Student: What is the target?

Tutor: An SgcJ/EcaC family oxidoreductase from a Gemmatimonadales bacterium. Its site combines an aromatic-rich helix with neighbouring strands and loops. Every structure and effect on binding here is a computed estimate, not a measurement.

Student: Here is the target: MAGLRRVSMLGIMVFAMSGACRPKDGPPPDQSAPSGLSPADEARIRSVDSAFMAAANAGDAEAVAAVYADDGALLAPNLPPQKGRDAIKAFWGGFLDVYTVRFEVASDTIEGRGDLAYNQGRYRFSAVPKAKGAPGVADEGKFIEILRKQPDGSWKYVLDMYSSNLALQH

And the starting nanobody, numbered sequentially along the chain: EVQLVESGGGLVQPGGSLRLSCAASGGTSPIAWMGWFRQAPGKEREFVAAIATSNGNTAYADSVKGRFTISADNSKNTAYLQMNSLKPEDTAVYYCAKGLLGRWYDWGQGTLVTVSS

Predicted complex (target, then binder):
């Protein structure tokens, strides 16, 4: 599969240099094919996961929901999509109201172009019930998040899908 | 060990109503989510409805939205599924489940609902 070459921006603002043009049949576009994410944007995307972990580990469903876009959706297994921040807050709140959690998230691949990116990785959590005497639960699995860059330069989850690695109970 | 016991299934005509109950007993883990699934003969088990018992958050399959209502009575560790406007395609064994974050750990044995003339 041929690599996609990024074409330099246009004519733009740089036109201050009196616009050199390529001939109509000129050479191929720029030979480099970068991922399309700057290192700064990749770091911002990783920080969304850090904010998610900090909020979940603090038991703060409002803060967890805030890492999602207003029109974001959470795609949990065996449930319909939870669409919008209010539904997402209620989903996480149902869990965080009854458990104290330790959530760990690690990215495996981050790629993107323009204002859209994906982050695929792994998660693990352990959770201890707030009620005395009840046994804890744990899970581990993988996720894929689709993120969109916001006007202020931050990134938010637009889609957040995860799937446990653990066997189903019957 | 947590035990889930469904009740309320039966034979009903199209357009009719049934109320399913799921009582949870045993075990010491808090109940975060109670859910209903169903399985028609020859088909995969499918999600019907769920409720987060701590905050009342609900979720419904599109096929039942507006017709079915899930509720919970935490003092009895019981979830209910009110099924109205029943259709022949609602015929299935209905299973109650207890779970967390989309993982369902405990399952009942099922109660049969038949919607037929």
């Amino acid at each position: 599969m041929a690599g996609l070459r990024r074409v330099s921006m246009l004519g733009i603002m740089v036109f201050a240099m009196s616009g050199a043009c390529r001939p109509k049949d000129g050479p191929p576009p720029d030979q480099s094919a970068p991922s399309g994410l700057s290192p700064a944007d990749e770091a911002r995307i990783r920080s969304v996961d850090s904010a998610f972990m900090a909020a979940a580990n603090a038991g703060d469903a409002e803060a967890v929901a805030a890492v999602y876009a207003d029109d974001g959706a959470l795609l949990a297994p065996n449930l319909p999509p939870q669409k919008g921040r209010d539904a997402i807050k209620a989903f996480w709140g149902g869990f965080l109201d009854v458990y104290t959690v330790r959530f760990e998230v690690a990215s495996d691949t981050i790629e993107g172009r323009g204002d859209l990116a994906y982050n695929q990785g792994r998660y693990r959590f352990s959770a201890v019930p707030k009620a005395k005497g009840a046994p804890g639960v744990a899970d581990e699995g993988k996720f894929i998040e689709i993120l969109r860059k916001q006007p202020d330069g931050s990134w938010k989850y637009v889609l957040d899908m995860y799937s446990s690695n653990l066997a189903l109970q019957h | 060990e947590v035990q889930l016991v469904e009740s309320g299934g039966g034979l009903v005509q199209p357009g009719g109503s049934l109320r399913l109950s799921c009582a949870a007993s045993g075990g010491t883990s808090p109940i975060a989510w109670m859910g209903w699934f169903r399985q028609a003969p020859g088909k995969e088990r499918e999600f019907v409805a769920a409720i987060a018992t701590s905050n009342g958050n609900t979720a419904y399959a599109d096929s039942v939205k507006g017709r079915f209502t899930i509720s919970a009575d935490n003092s009895k560790n019981t979830a209910y599924l009110q099924m109205n406007s029943l259709k022949p395609e609602d015929t299935a064994v209905y299973y109650c489940a207890k779970g967390l974050l989309g993982r369902w750990y405990d399952w009942g044995q099922g109660t049969l609902v038949t919607v037929s003339s």

The first trial puts glutamate in place of the binder's Ala50 and methionine in place of Leu100. What is the predicted net effect on binding?

Tutor: A large loss, with no reliable pose. Ala50 in CDR2 grazes the target's Leu79, and Leu100 in CDR3 rests on its Phe95 and Tyr99. A charge beside leucine may be costly, but either swap could be responsible.

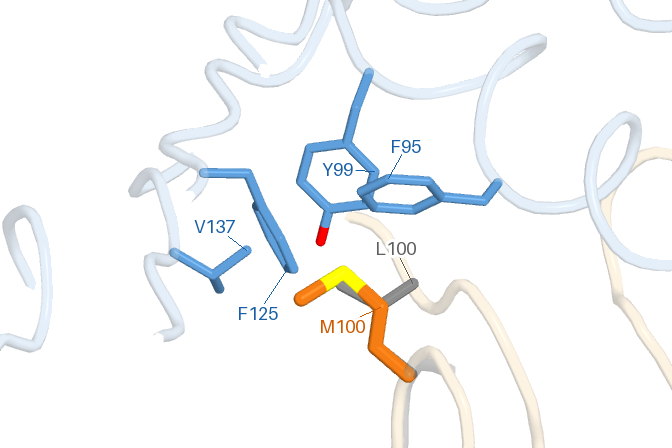
Methionine in place of Leu100 near Phe95 and Tyr99, with the old side chain gray, the new orange and target residues blue. Each close-up shows one of several predicted models, with close polar atoms joined by dashes; the text counts only contacts that most of the models share.

Student: Tighter or looser with valine in place of Pro30?

Tutor: Neither, by prediction. This CDR1 position keeps the target's Tyr99 and Pro129 and adds Val98. The binder's Ser54 trades a hydrogen bond to Gly94 for one to Asp97, and its Arg103 loses one to Ala167.

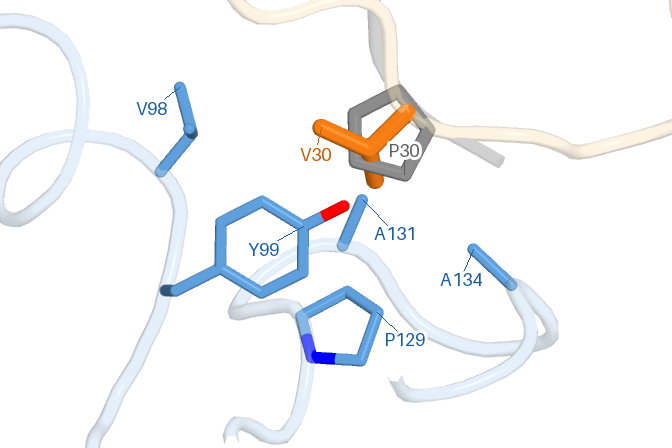
Valine in place of Pro30, near Val98, Tyr99 and Pro129.

Student: What's the verdict on valine in place of Leu100?

Tutor: Favourable: predicted binding improves, making this the incumbent, our best design so far. Valine keeps the target's Phe95 and exchanges Tyr99 for Val137, while the binder's Trp107 loses a hydrogen bond to Gln169. The smaller side chain may fit more comfortably, though the contacts don't settle it.

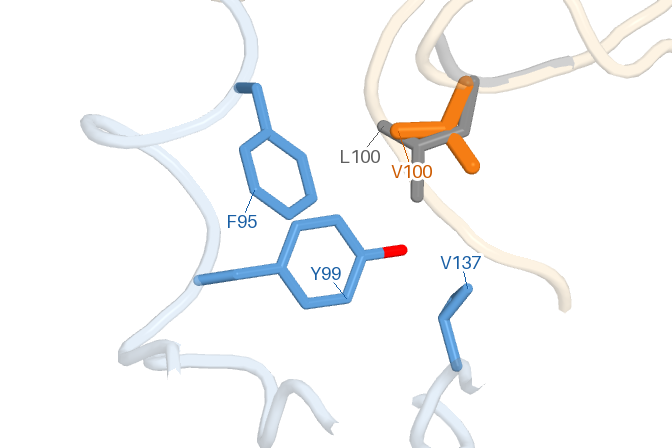
Valine in place of Leu100, near Phe95, Tyr99 and Val137.

Student: Does threonine in place of Arg103 do anything to binding?

Tutor: Yes, it is predicted to weaken it. This CDR3 arginine forms a salt bridge with the target's Asp139 and lies against Leu166. Short, uncharged threonine only brushes Asp139 and Ser164, so charge and reach probably matter.

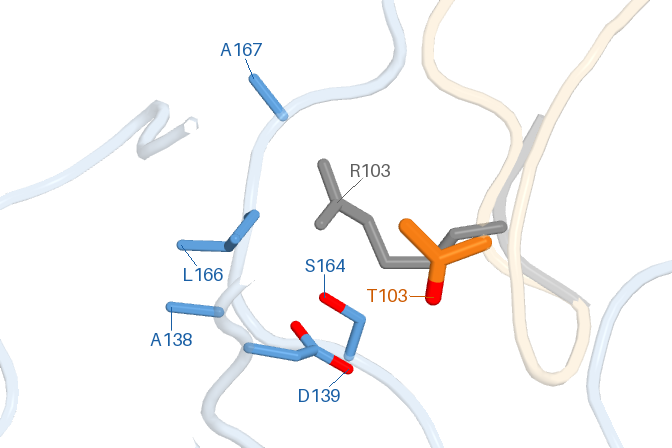
Threonine in place of Arg103, near Asp139, Ser164 and Leu166.

Student: With glutamine in place of Asn55, does the binder hold on as well?

Tutor: No, far less well in the model. Asn55 in CDR2 hydrogen-bonds to the backbone of the target's Ala90. Longer glutamine touches Ala90 and Gly93 but bonds to Asp97 instead, and the binder's Ser54 loses its bond to Gly94. Asparagine's length seems to suit this helix.

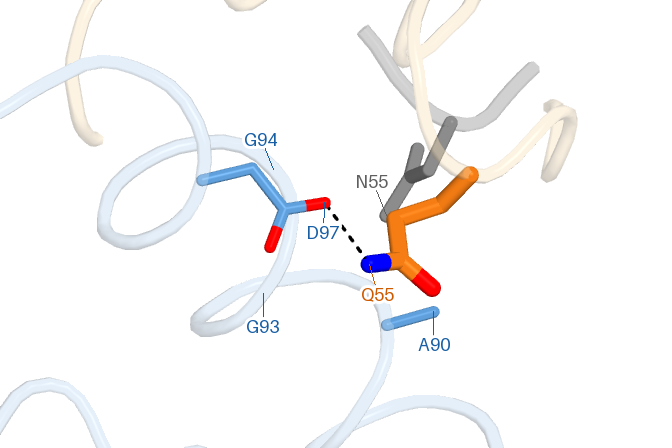
Glutamine in place of Asn55, near Ala90, Gly93 and Asp97.

Student: What is the net effect of isoleucine in place of Leu101?

Tutor: A predicted loss. Both nestle among the target's Phe91, Trp92, Phe95 and Phe125, with a backbone hydrogen bond to Tyr162. Those contacts don't explain the drop; perhaps branching next to the backbone fits this aromatic pocket poorly.

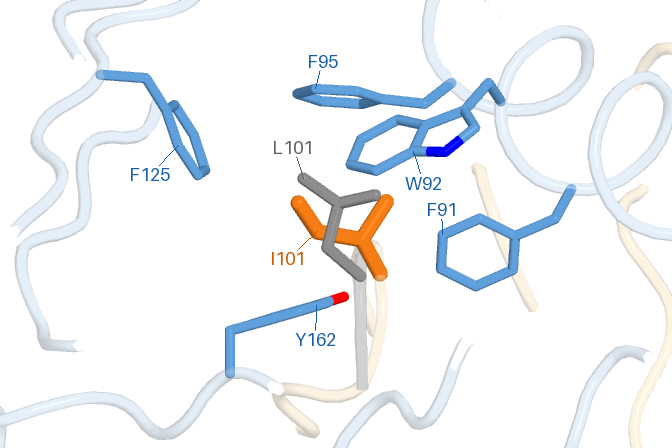
Isoleucine in place of Leu101, among Phe91, Trp92, Phe95 and Phe125.

Student: Tighter or looser with serine in place of both Asn55 and Gly102?

Tutor: Much looser, the model suggests, and it finds no convincing arrangement. Serine may be too short for Asn55's bond to the target's Ala90. Gly102, whose backbone bonds to the target's Asn78, may have no room for a side chain. We can't separate the two.

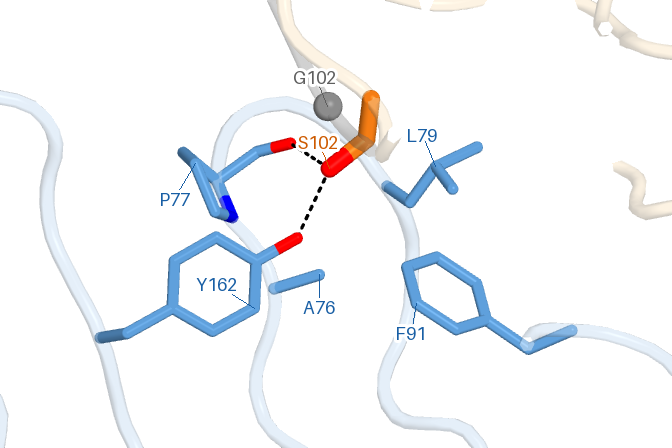
Serine in place of Gly102, near Pro77, Leu79 and Tyr162.

Student: Your verdict on phenylalanine in place of Leu101 with aspartate in place of Gly102?

Tutor: Very unfavourable by prediction, with the binder's placement uncertain. Phenylalanine could overfill leucine's aromatic pocket, or aspartate could crowd the spot where glycine bonds to the target's Asn78.

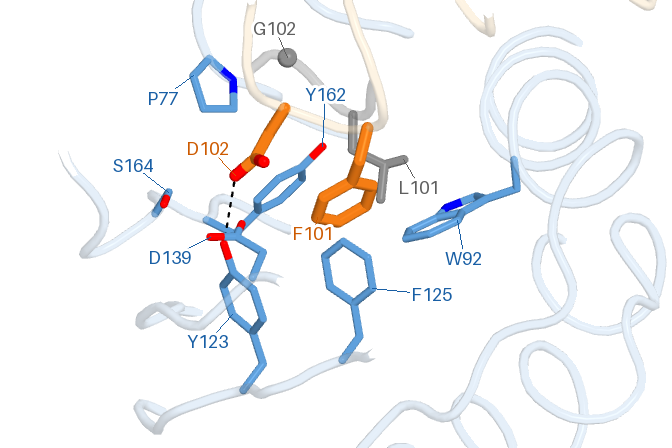
Phenylalanine in place of Leu101 and aspartate in place of Gly102, near Pro77, Trp92 and Tyr162.

Student: Does valine in place of Leu101 do anything?

Tutor: Yes, it weakens computed binding, despite keeping the same four aromatic neighbours and the bond to the target's Tyr162. Like isoleucine, valine branches next to the backbone, which suggests the pocket prefers leucine's shape.

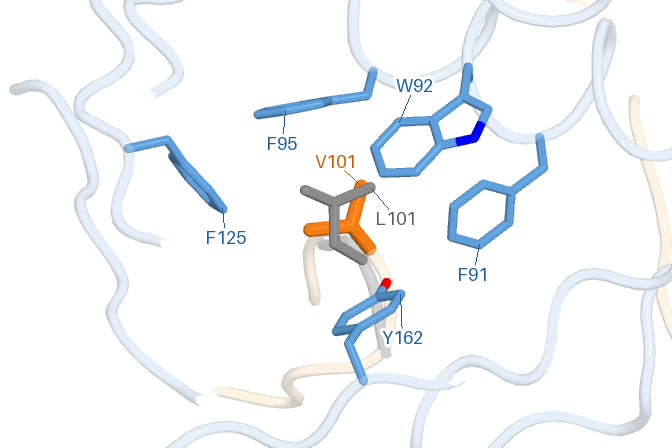
Valine in place of Leu101, among Phe91, Trp92, Phe95 and Phe125.

Student: With aspartate in place of Asn55 and alanine in place of Arg103, does it still hold on as well?

Tutor: No, predicted binding is far weaker, and no trustworthy pose emerges. Aspartate cannot donate asparagine's hydrogen bond to the target's Ala90 backbone, and alanine cannot form a salt bridge with Asp139. Both could contribute.

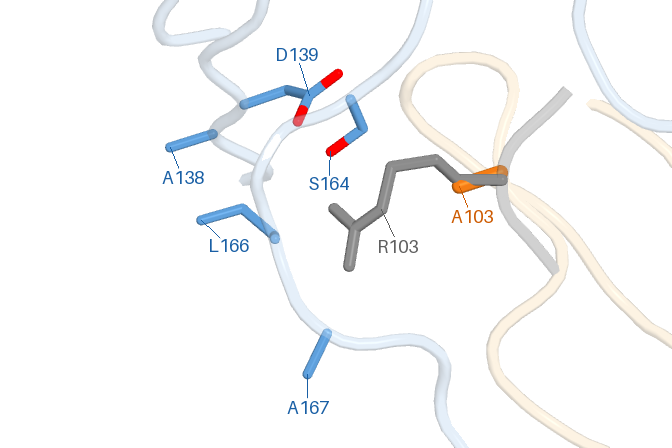
Alanine in place of Arg103 near Asp139 and Leu166, with the variant laid onto the earlier design's pose.

Student: What is the net effect of methionine in place of Ala59 and phenylalanine in place of Trp104?

Tutor: A predicted gain, so both join Val100 in the incumbent. In CDR2, Ala59 touches only the target's Pro80, whereas methionine also reaches Leu79, Gln82 and Phe91. In CDR3, phenylalanine keeps Leu79 but gives up tryptophan's contact with Asn78. Broader hydrophobic packing is a plausible cause, though neither swap is isolated.

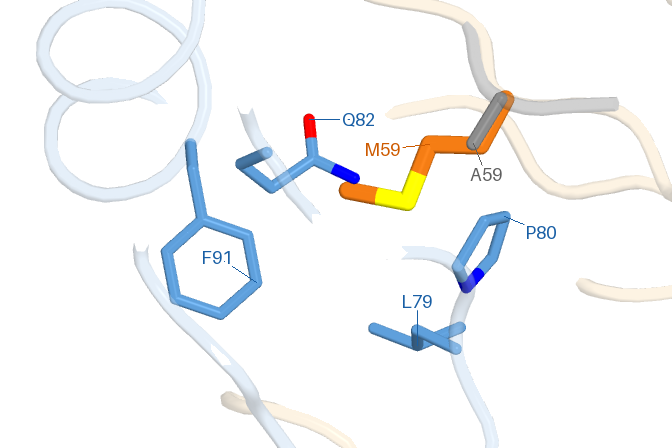
Methionine in place of Ala59, near Leu79, Pro80, Gln82 and Phe91.

Student: On this incumbent, tighter or looser with valine in place of Pro30?

Tutor: Neither, really, in the prediction. Valine adds the target's Tyr99 and Ala134 to Val98 and Pro129. The binder's Thr28 gains contacts while its Trp107 loses His170. More touching need not mean better binding.

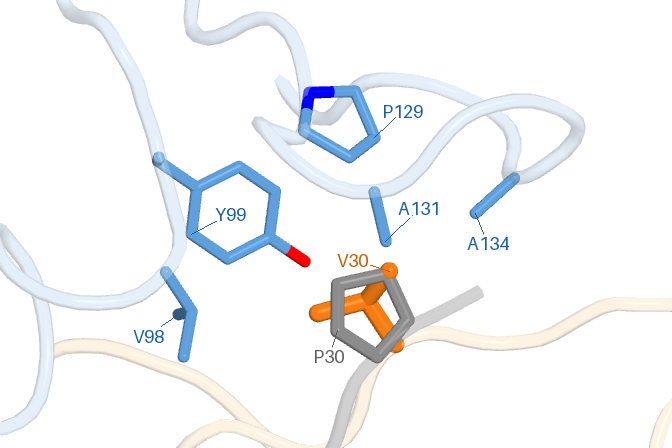
Valine in place of Pro30, near Val98, Tyr99, Pro129 and Ala134.

Student: What's the verdict on asparagine in place of Ala32 with serine in place of Ala52?

Tutor: Neutral: expected binding is about the same. Ala32 in CDR1 only skims the target's helix, while asparagine bonds to Gly94's backbone and touches Phe95. However, the binder's Ser54 loses its bond to Asp97. Position 52 in CDR2 just grazes Gly94 either way.

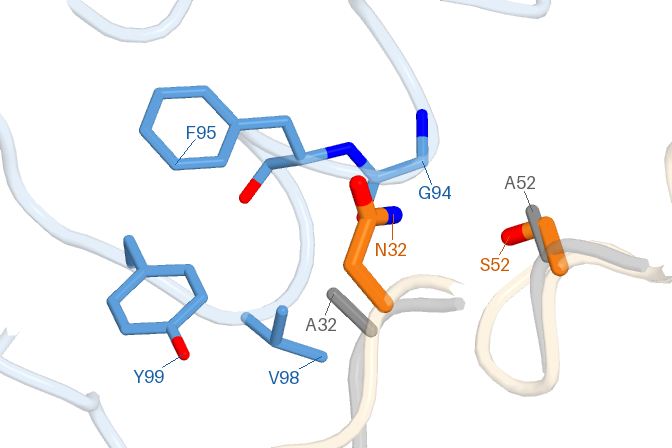
Asparagine in place of Ala32 and serine in place of Ala52, near Gly94 and Phe95.

Student: Does asparagine in place of Ala32 do anything alone?

Tutor: Not really, the model says. Again a bond to the target's Gly94 appears and the one to Asp97 goes, so they may cancel.

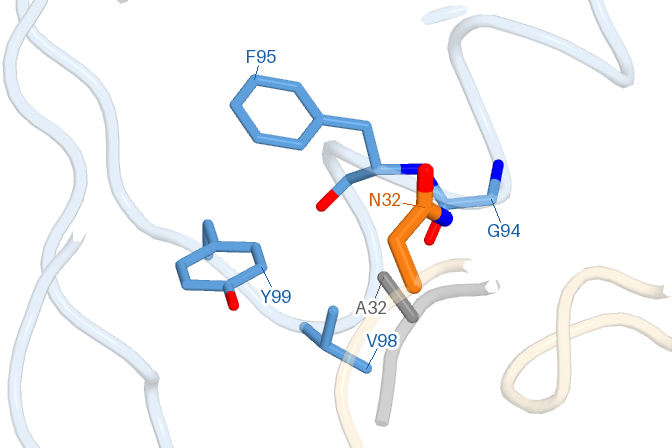
Asparagine in place of Ala32, near Gly94, Phe95 and Val98.

Student: With asparagine in place of Ser29, does it hold on as well?

Tutor: Yes, about as well by prediction. Either residue at this CDR1 position hardly meets the target's Ala134 and Pro135, so little seems to be at stake.

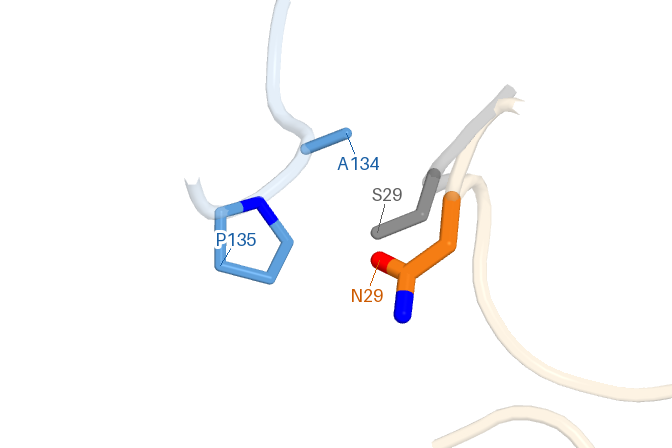
Asparagine in place of Ser29, near Ala134 and Pro135.

Student: What is the net effect of tryptophan in place of Pro30?

Tutor: Essentially none is predicted. Proline's contacts with the target's Val98 and Pro129 give way to one with Ala134 and a backbone bond to Tyr99. This position appears to tolerate very different sizes.

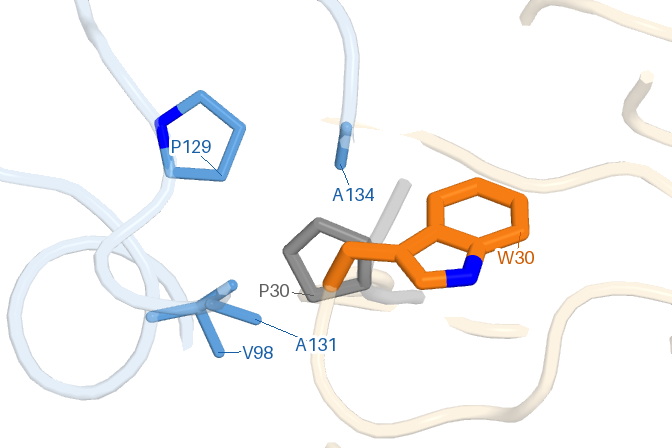
Tryptophan in place of Pro30, near Val98, Pro129 and Ala134.

Student: Tighter or looser with valine in place of Pro30 and phenylalanine in place of Met34?

Tutor: Tighter in the model, and both enter the incumbent. Valine keeps the target's Pro129 and trades Val98 for Ala134. Position 34 in CDR1 has no lasting target contact before or after. Since valine alone is neutral, Phe34 or the pairing probably matters, perhaps by bracing the loop from within; the contacts don't explain it.

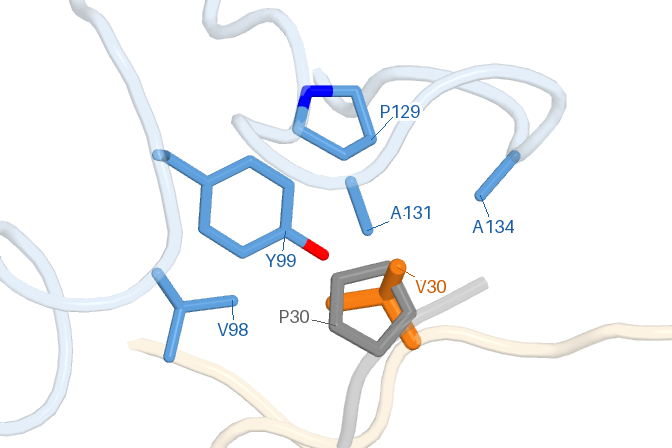
Valine in place of Pro30, near Val98, Pro129 and Ala134.

Student: What's the verdict on tyrosine in place of Asn57 with tryptophan in place of Phe104?

Tutor: Neutral, with predicted binding much as before. Asn57 in CDR2 leans on the target's Ala90; tyrosine adds Ala87, Phe91 and a hydrogen bond to Gln82. Either ring at 104 rests on Leu79. The swaps may each do little, or offset each other.

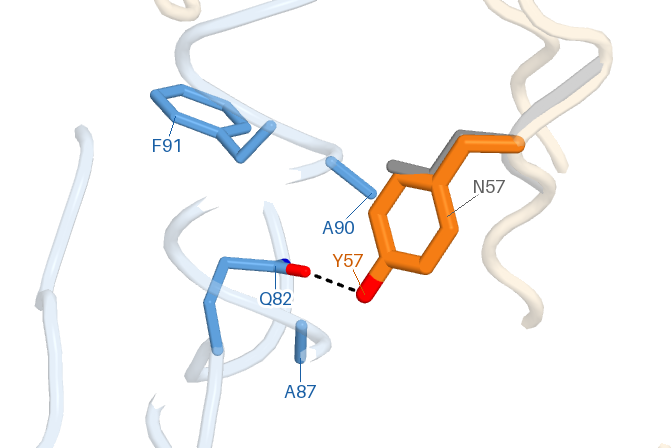
Tyrosine in place of Asn57, near Gln82, Ala87, Ala90 and Phe91.

Student: Which design is best overall?

Tutor: The incumbent carrying Val30, Phe34, Met59, Val100 and Phe104. It has a confidently modelled interface and is predicted to bind far better than the start.

Its sequence is: EVQLVESGGGLVQPGGSLRLSCAASGGTSVIAWFGWFRQAPGKEREFVAAIATSNGNTMYADSVKGRFTISADNSKNTAYLQMNSLKPEDTAVYYCAKGVLGRFYDWGQGTLVTVSS

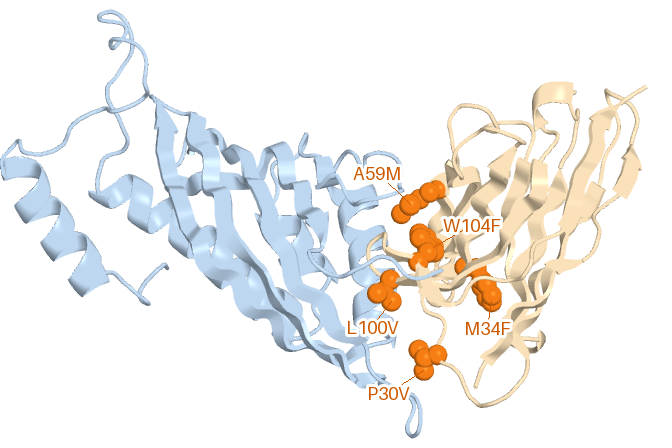
The final complex, with the target pale blue, the binder pale orange and side chains that differ from the start as orange spheres.

Student: So what does this target want from a binder?

Tutor: The predictions favour leucine at binder position 101 for the aromatic pocket, compact valine at 100 against Phe95, arginine at 103 for Asp139, and asparagine at 55 for Ala90's backbone. They also favour methionine at 59 paired with phenylalanine at 104 around the target's Leu79, and phenylalanine at 34 alongside valine at 30. Binder positions 29, 30, 32 and 52 look tolerant.

They argue against isoleucine or valine at 101, a short neutral residue at 103, and lengthening the side chain at 55. Keeping Gly102 and avoiding glutamate at 50 also seem prudent, though that evidence comes only from paired swaps.